Researcher: What is the target?

Modeller: A nucleoplasmin-like domain-containing protein from Musaceae, the banana family, possibly just one domain of it. The site consists mostly of strands, with adjoining loops.

Researcher: The target sequence is: MEFWGLEVQPGKTVKVNPGENKYLHLSQASLGEIKDKGNDRVPIFVKFDNRKLVLGTLSAGNCAQIQYDLLFEKEFELSHGSKNTSIYFVGYKTEAQGDYDLYPFDICYQIIC

The starting design, a 70-residue minibinder, is: NPSSSSMSLAAAYSVAQEVKAMAARGPFRFDEENADLTLRRFRRAVAENPLRELREGLEIYERYWRAQRQ

Backbone model:
Amino acid sequence: MEFWGLEVQPGKTVKVNPGENKYLHLSQASLGEIKDKGNDRVPIFVKFDNRKLVLGTLSAGNCAQIQYDLLFEKEFELSHGSKNTSIYFVGYKTEAQGDYDLYPFDICYQIIC
Amino acid sequence: NPSSSSMSLAAAYSVAQEVKAMAARGPFRFDEENADLTLRRFRRAVAENPLRELREGLEIYERYWRAQRQ
């Protein structure tokens, strides 16, 4: 099992690959430091299977962190709507079980704001 | 000009929480691509606000990462 962390800078899209015979558990997303006092909402985006989905919305005043329980077997992309701070993602990679009935996990998540 | 923000208190808590949860499950390794950069930012965030939860998370991060690099 491997700790995995990623900073996504403003305006960037980052491809993430869990790796051969691994899955990636995405555990949390959090705002970087914000210096202005605005109530800017920051959408979190994932692109998977050519679909772009909103995973949730962060804001410095209300919801600076979201917990997830998401499993990825294949490559996905992370991005966000902030123009002035990074978003930090944390989670872990783990080995897929060696079962001949092994299937990709569905994306499961819980957004707590 | 810096292209990224400092690690916020919320982001530092996320790192600390994750490594503590992983350590409770047993020994773990790091995906090496960003482990040094994450450590540098996490260490600075803990130095700026040395709460017990953050200090405990940093100790775990440094211990396991140092062991992996040896």

Modeller: All structures and binding outcomes here are computed, not measured. Each step compares one binder swap with the reference, the best design so far.

Researcher: Is Ser6Ala, in the binder's opening loop, a predicted improvement or regression?

Modeller: Neither; it performs on par. Ser6 rests against the target's Glu33, while Ala6 instead hydrogen-bonds to target Tyr88 through its backbone. The hydroxyl seems dispensable. The starting design remains the reference.

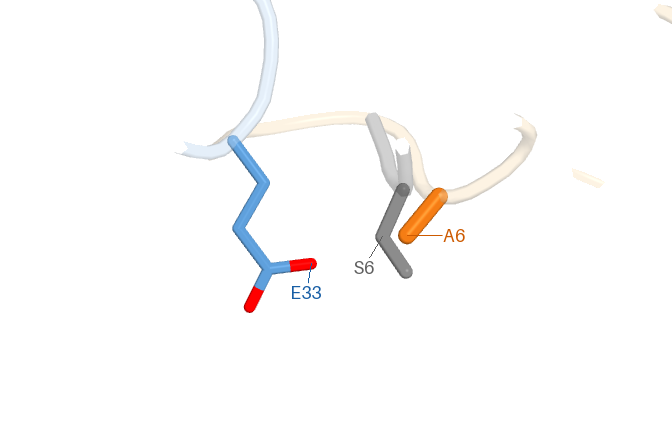
Ser6Ala near target Glu33, with the old side chain gray, the new one orange and the target blue. Only one of the repeated predictions is pictured each time, with dashes for its possible hydrogen bonds; the discussion ignores those that don't recur across predictions.

Researcher: How does Ser6Trp affect affinity?

Modeller: Predicted affinity decreases. Tryptophan trades the Glu33 contact for the same backbone bond to Tyr88 that alanine makes, so its bulk is the likelier problem. Ser6 stays.

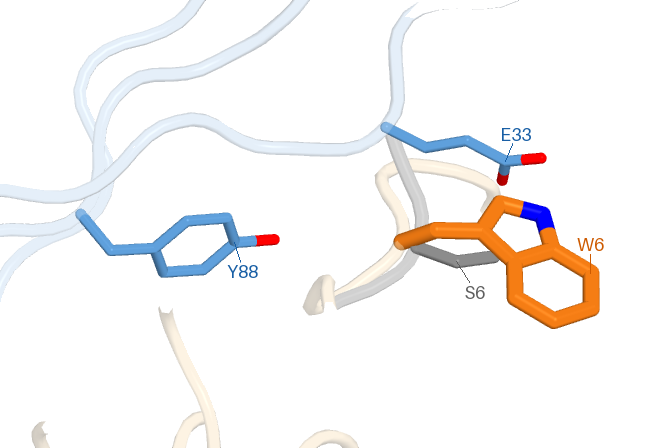
Ser6Trp with target Glu33 and Tyr88.

Researcher: Is Asp31Tyr, in the loop after the binder's first helix, predicted to strengthen or weaken binding?

Modeller: To weaken it greatly. Asp31 pairs its backbone with target Phe3 and forms a salt bridge with target Lys93, despite the like charge of nearby target Glu2. Tyrosine keeps the backbone pairing but merely leans on Lys93. New hydrogen bonds from binder Ser14 and Gln17 to target Gln65 don't compensate, suggesting that the salt bridge matters. Asp31 stays.

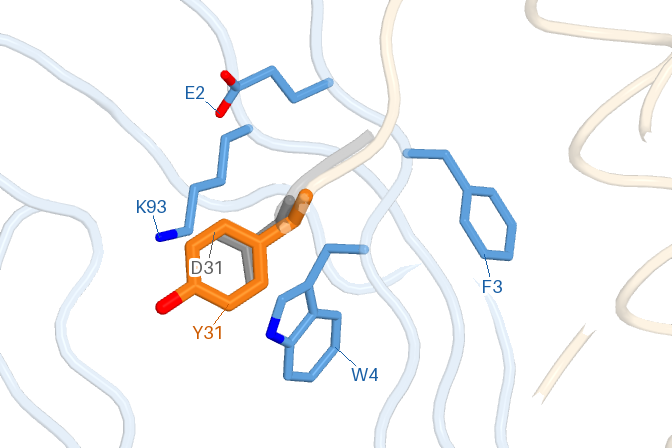
Asp31Tyr with target Glu2, Phe3, Trp4 and Lys93.

Researcher: Would ordering Asn34Leu, in the same loop, give me a better binder?

Modeller: No, a far worse one by prediction, so it is dropped. Asn34 only grazes target Gly5 and Leu6, yet with leucine the binder has no reliable placement. Such light contact doesn't explain this; the polar amide may help shape the loop.

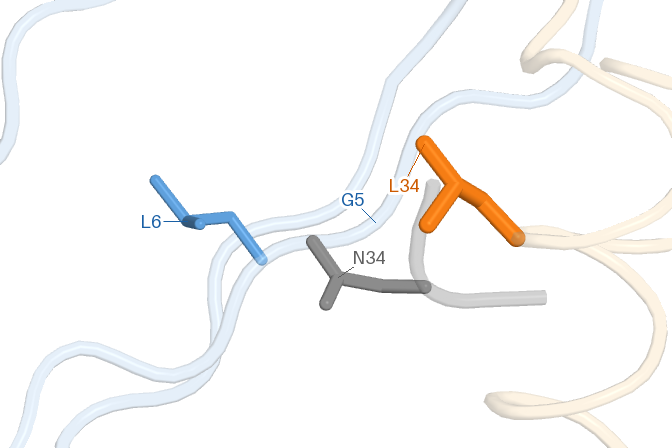
Asn34Leu, laid onto the earlier design's pose, with target Gly5 and Leu6.

Researcher: Rank Arg41Glu, in the second helix, against the reference.

Modeller: The variant is predicted to bind more strongly and becomes the reference. That is surprising, since a salt bridge with target Glu7 gives way to neighbouring negative charges. Binder Asp31 gains packing against Lys93, so the interface may settle differently without arginine, but the local contacts don't explain the gain.

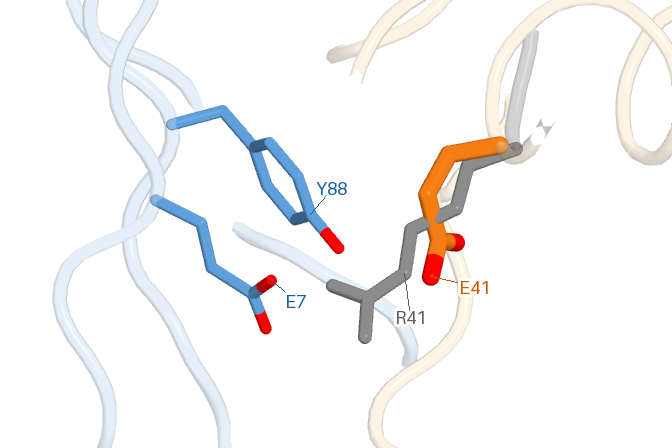
Arg41Glu with target Glu7 and Tyr88.

Researcher: Categorise Glu53Asp, in the third helix: enhancing, reducing or neutral?

Modeller: Affinity-neutral, as modelled. Neither side chain has a lasting contact with the target, and the swap preserves the charge. The reference keeps Glu53.

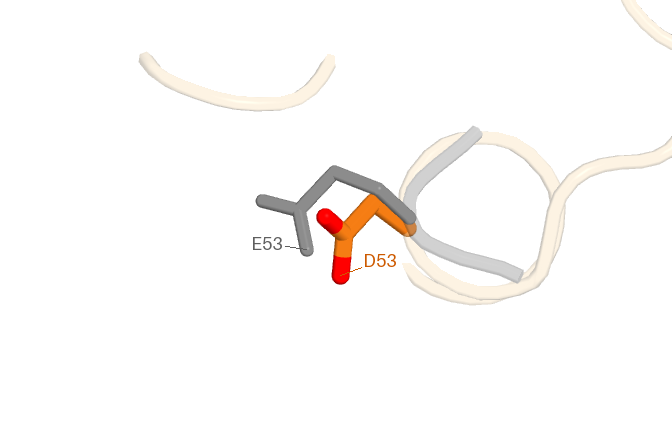
Glu53Asp, with no target residue close enough to draw.

Researcher: Is Phe30Tyr, in the loop between the first and second helices, an improvement or a regression?

Modeller: A predicted regression. Both rings lie against the target's Phe3, so no contact is obviously lost. The added hydroxyl may be awkward in these nonpolar surroundings. Phe30 stays.

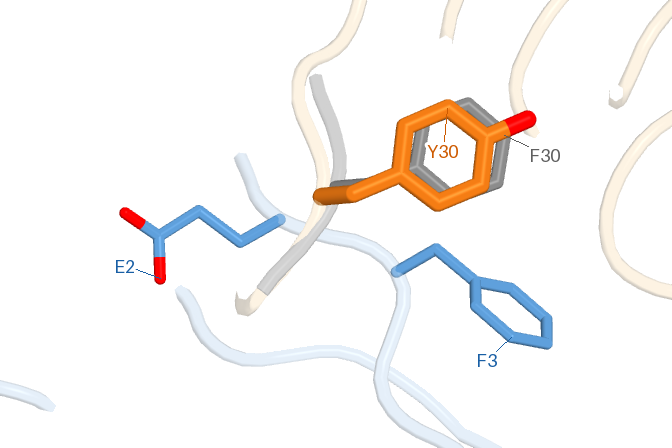
Phe30Tyr with target Glu2 and Phe3.

Researcher: Evaluate Glu18Asp, in the first helix.

Modeller: Predicted affinity falls sharply. Glu18 lies across target Phe3, Val90 and Gly91 and hydrogen-bonds to target Ser27. With aspartate, no convincing complex emerges. The charge is unchanged, so the shorter side chain probably cannot provide the same reach and packing. Glu18 stays.

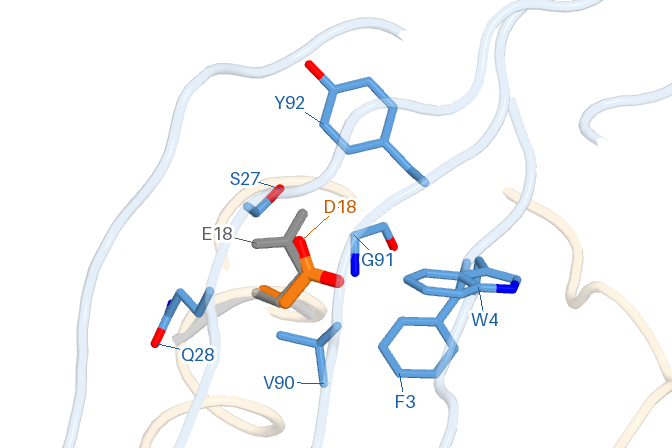
Glu18Asp with target Phe3, Ser27, Val90 and Gly91.

Researcher: Does Phe28Ser, in the loop following that helix, strengthen or weaken binding?

Modeller: It is predicted to weaken it severely. Phe28 also presses against target Phe3, and with serine the binder's position becomes uncertain. A small polar residue presumably leaves a hole in the hydrophobic cluster around that ring. Phe28 stays.

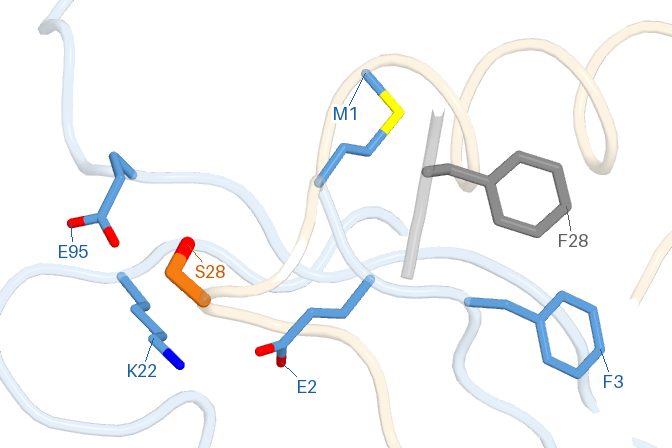
Phe28Ser, laid onto the earlier design's pose, with target Met1, Glu2 and Phe3.

Researcher: Would Val15Ile, in the first helix, give me a better binder?

Modeller: No, the prediction is a worse one. Val15 only brushes target Phe3 and Val90, whereas isoleucine makes firmer contact with Phe3. The extra carbon may crowd a space that is already well filled. Val15 stays.

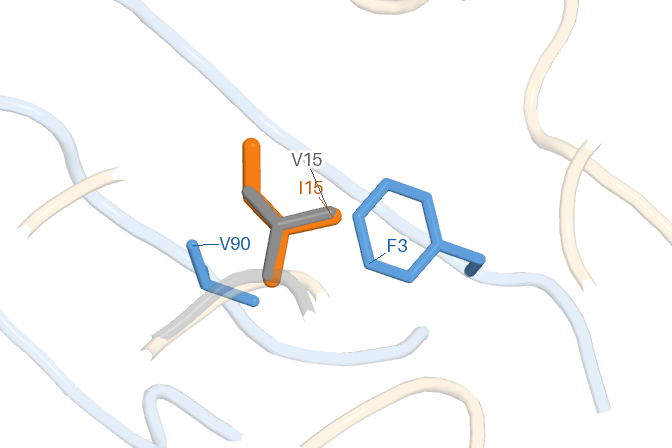
Val15Ile with target Phe3 and Val90.

Researcher: Which binds more strongly, the reference or Leu51Ser, in the loop before the third helix?

Modeller: The variant appears stronger in the prediction and becomes the reference. Neither residue consistently touches the target, so contacts offer no explanation. Serine may simply suit the binder's own loop better.

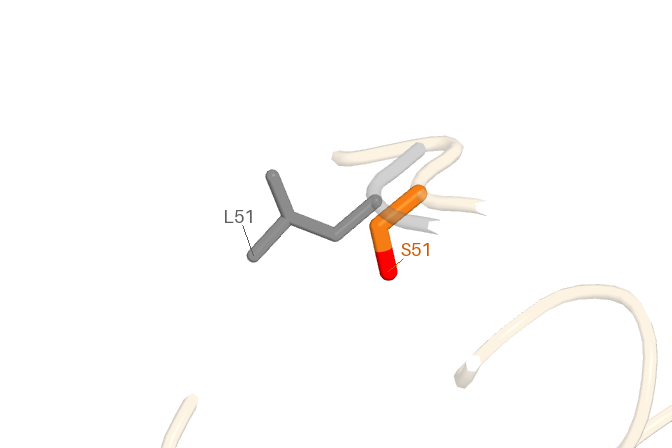
Leu51Ser, with no target residue near enough to show.

Researcher: How would you categorise Ser14Gln, in the first helix?

Modeller: Affinity-reducing, by prediction. Ser14 sits against target Gln28, hydrogen-bonding to it through both side chain and backbone. Glutamine touches target Gln28, Ala29 and Val90 and bonds to target Ser30 and the Tyr88 backbone, while binder Ser6 gains a bond to Glu33. But the hydrogen bonding to Gln28 disappears, and that close fit seems worth more than the wider reach. Ser14 stays.

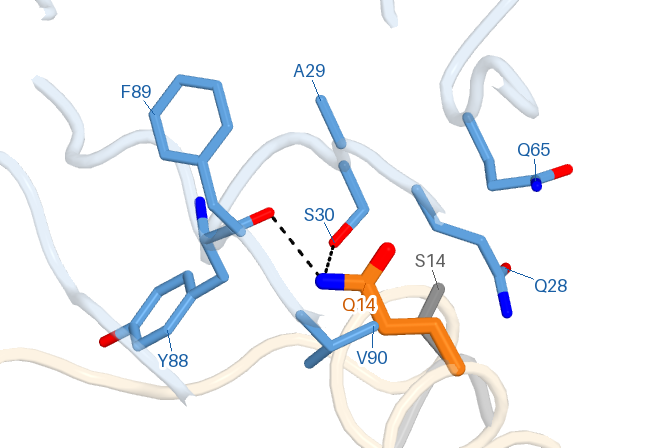
Ser14Gln with target Gln28, Ala29, Ser30, Tyr88 and Val90.

Researcher: Back in the second helix, is Glu41Asn an improvement or a regression?

Modeller: Neither; predicted binding is on par. In the current reference, Glu41 just skims target Tyr88, and asparagine skims Tyr88 and Glu7. Binder Ser5 and Ser6 gain hydrogen bonds to target Glu7 and Glu33 respectively, without net benefit. Negative charge seems unnecessary here, so the earlier gain may have come from removing arginine. Glu41 stays.

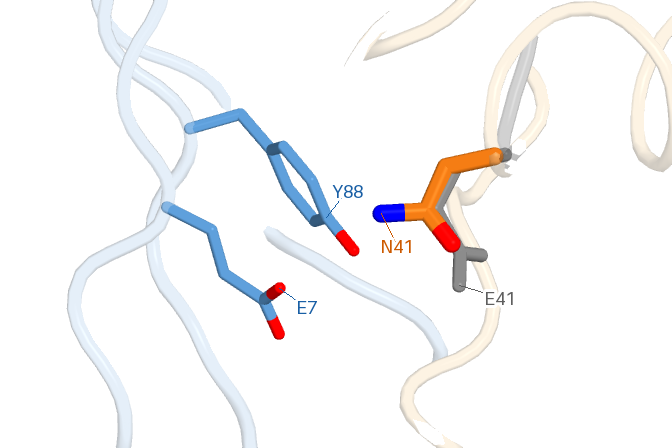
Glu41Asn with target Glu7 and Tyr88.

Researcher: What does Glu18Lys, in the first helix, do to affinity?

Modeller: Predicted affinity drops steeply, and the binder finds no dependable pose. Lysine has the length to lie along Phe3, Val90 and Gly91, but reverses the charge and cannot accept a hydrogen bond from Ser27. Together with aspartate, this suggests that both length and end group matter. Glu18 stays.

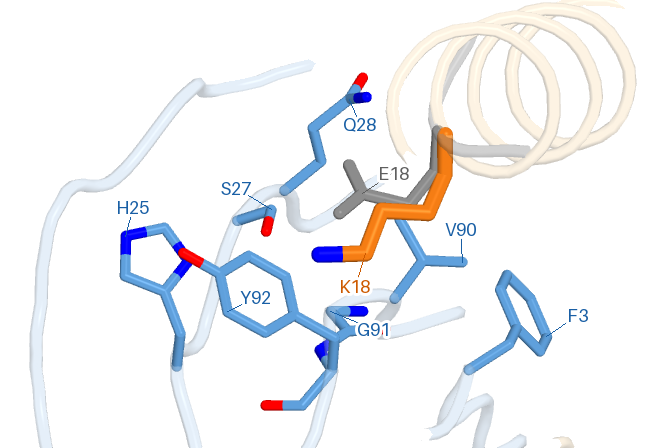
Glu18Lys, laid onto the earlier design's pose, with target Phe3, Ser27, Val90 and Gly91.

Researcher: Is Glu41Pro predicted to strengthen or weaken binding?

Modeller: To weaken it. The light touch on Tyr88 goes, as do binder Met7's backbone bond to Tyr88 and binder Asp31's contact with target Trp4. Binder Glu18 gains a bond to Gln28, and binder Thr38 settles against Phe3. Proline removes arginine too, but lacks a backbone NH and probably distorts the second helix. Glu41 stays.

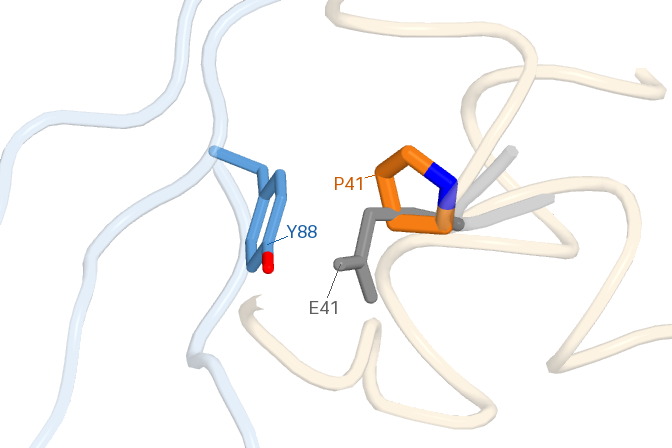
Glu41Pro with target Tyr88.

Researcher: Would ordering the loop swap Phe30Met give me a better binder?

Modeller: No, it is expected to be worse. Methionine still meets target Phe3, but a flexible chain probably fits less snugly than a flat ring. Given the tyrosine result, this position seems to prefer a plain phenyl ring. Phe30 stays.

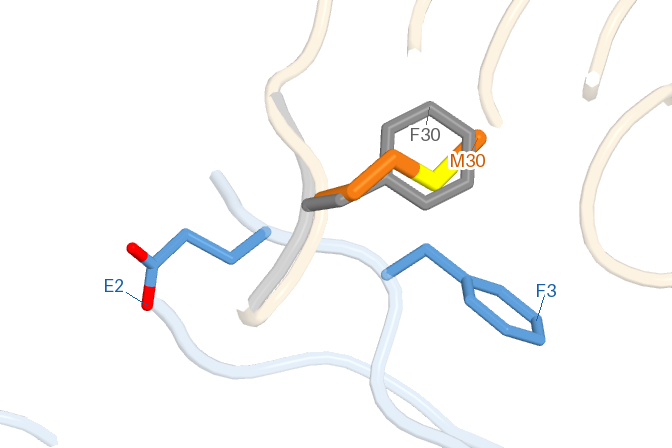
Phe30Met with target Glu2 and Phe3.

Researcher: Rank its neighbour's swap, Asp31Trp, against the reference.

Modeller: The reference is predicted to bind far more strongly. Tryptophan keeps the backbone pairing with Phe3 and the contact with Trp4, and escapes Glu2's repulsion. Like tyrosine, though, it replaces the Lys93 salt bridge with simple packing. Lost charge, added bulk or both could be responsible. Asp31 stays.

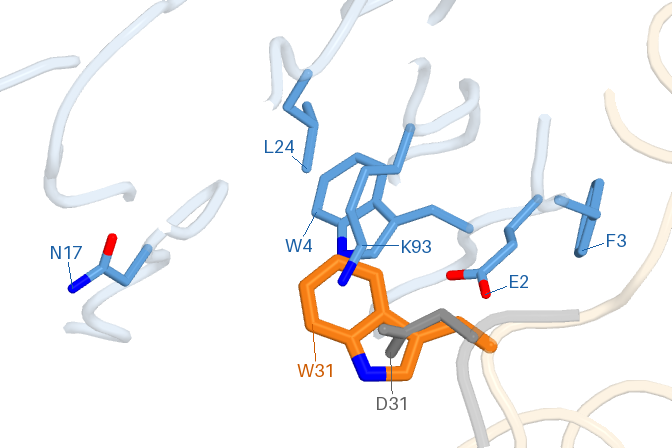
Asp31Trp with target Glu2, Phe3, Trp4 and Lys93.

Researcher: Categorise Thr38Met, in the second helix.

Modeller: Affinity-enhancing in the prediction, and it becomes the reference. Thr38 hardly reaches target Phe3 and Gly5, while methionine nestles against Gly5, Leu6 and Tyr88. Its longer nonpolar chain plausibly fills space that threonine leaves open, and methionine is also generally more comfortable in a helix.

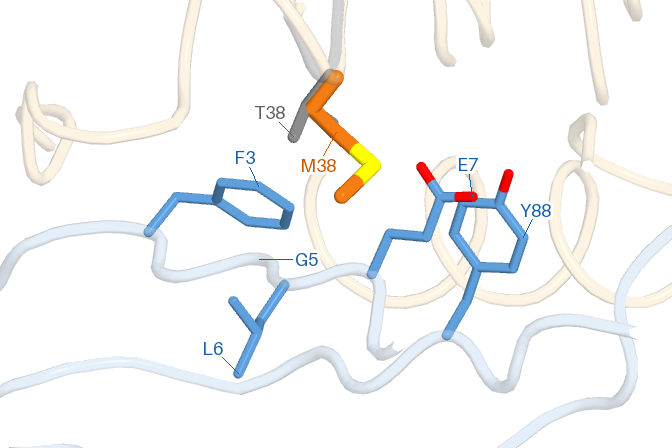
Thr38Met with target Phe3, Gly5, Leu6 and Tyr88.

Researcher: Is Asn34Lys, in the loop before that helix, an improvement or a regression?

Modeller: A large predicted regression. In this reference, Asn34 hydrogen-bonds to the backbone of target Gly5; with lysine, no trustworthy binding arrangement is found. Leucine has the same effect, so a compact, neutral amide seems to suit this spot beside the strand. Asn34 stays.

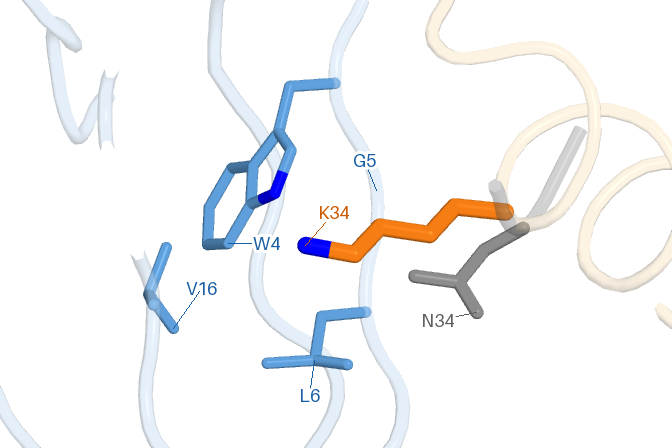
Asn34Lys, laid onto the earlier design's pose, with target Trp4, Gly5 and Leu6.

Researcher: Which design is best overall?

Modeller: The one carrying Arg41Glu, Leu51Ser and Thr38Met. It is predicted to bind far better than the start, with a confidently modelled interface.

Its sequence is: NPSSSSMSLAAAYSVAQEVKAMAARGPFRFDEENADLMLREFRRAVAENPSRELREGLEIYERYWRAQRQ

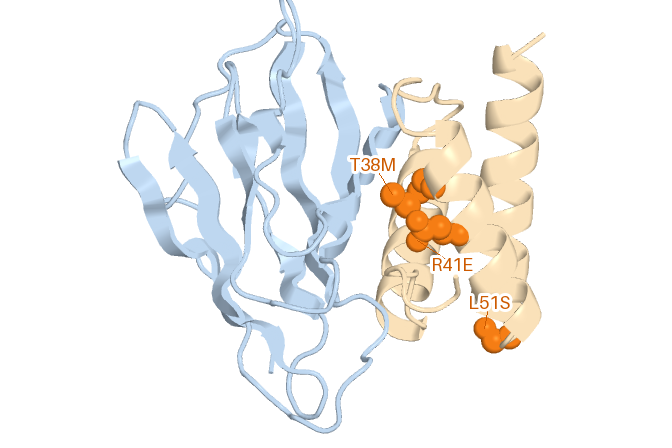
The whole final complex, with the target pale blue, the binder pale orange and the side chains that differ from the start as orange spheres.

Researcher: So what does this target want from a binder?

Modeller: The predictions favor a close hydrophobic fit around target Phe3. Binder Phe28 and Phe30 supply aromatic rings, joined by Val19, Met22 and Tyr61, while binder Arg29 and Asp31 pair their backbones with the start of the target chain.

They also favor precisely sized polar residues on the binder: Ser14 for target Gln28, Glu18 for Ser27, Asp31 for Lys93 and Asn34 for the Gly5 backbone. Methionine at binder position 38 covers target Gly5, Leu6 and Tyr88. Glutamate or asparagine serves at 41, and serine is preferred to leucine at 51, away from the interface.

On these predictions, avoid extra bulk at binder positions 6, 14 and 15, a shorter or positive side chain at 18, replacing the phenylalanines at 28 and 30, aromatics at 31, leucine or lysine at 34, and arginine or proline at 41. An added contact, even a salt bridge, does not by itself mean better predicted binding.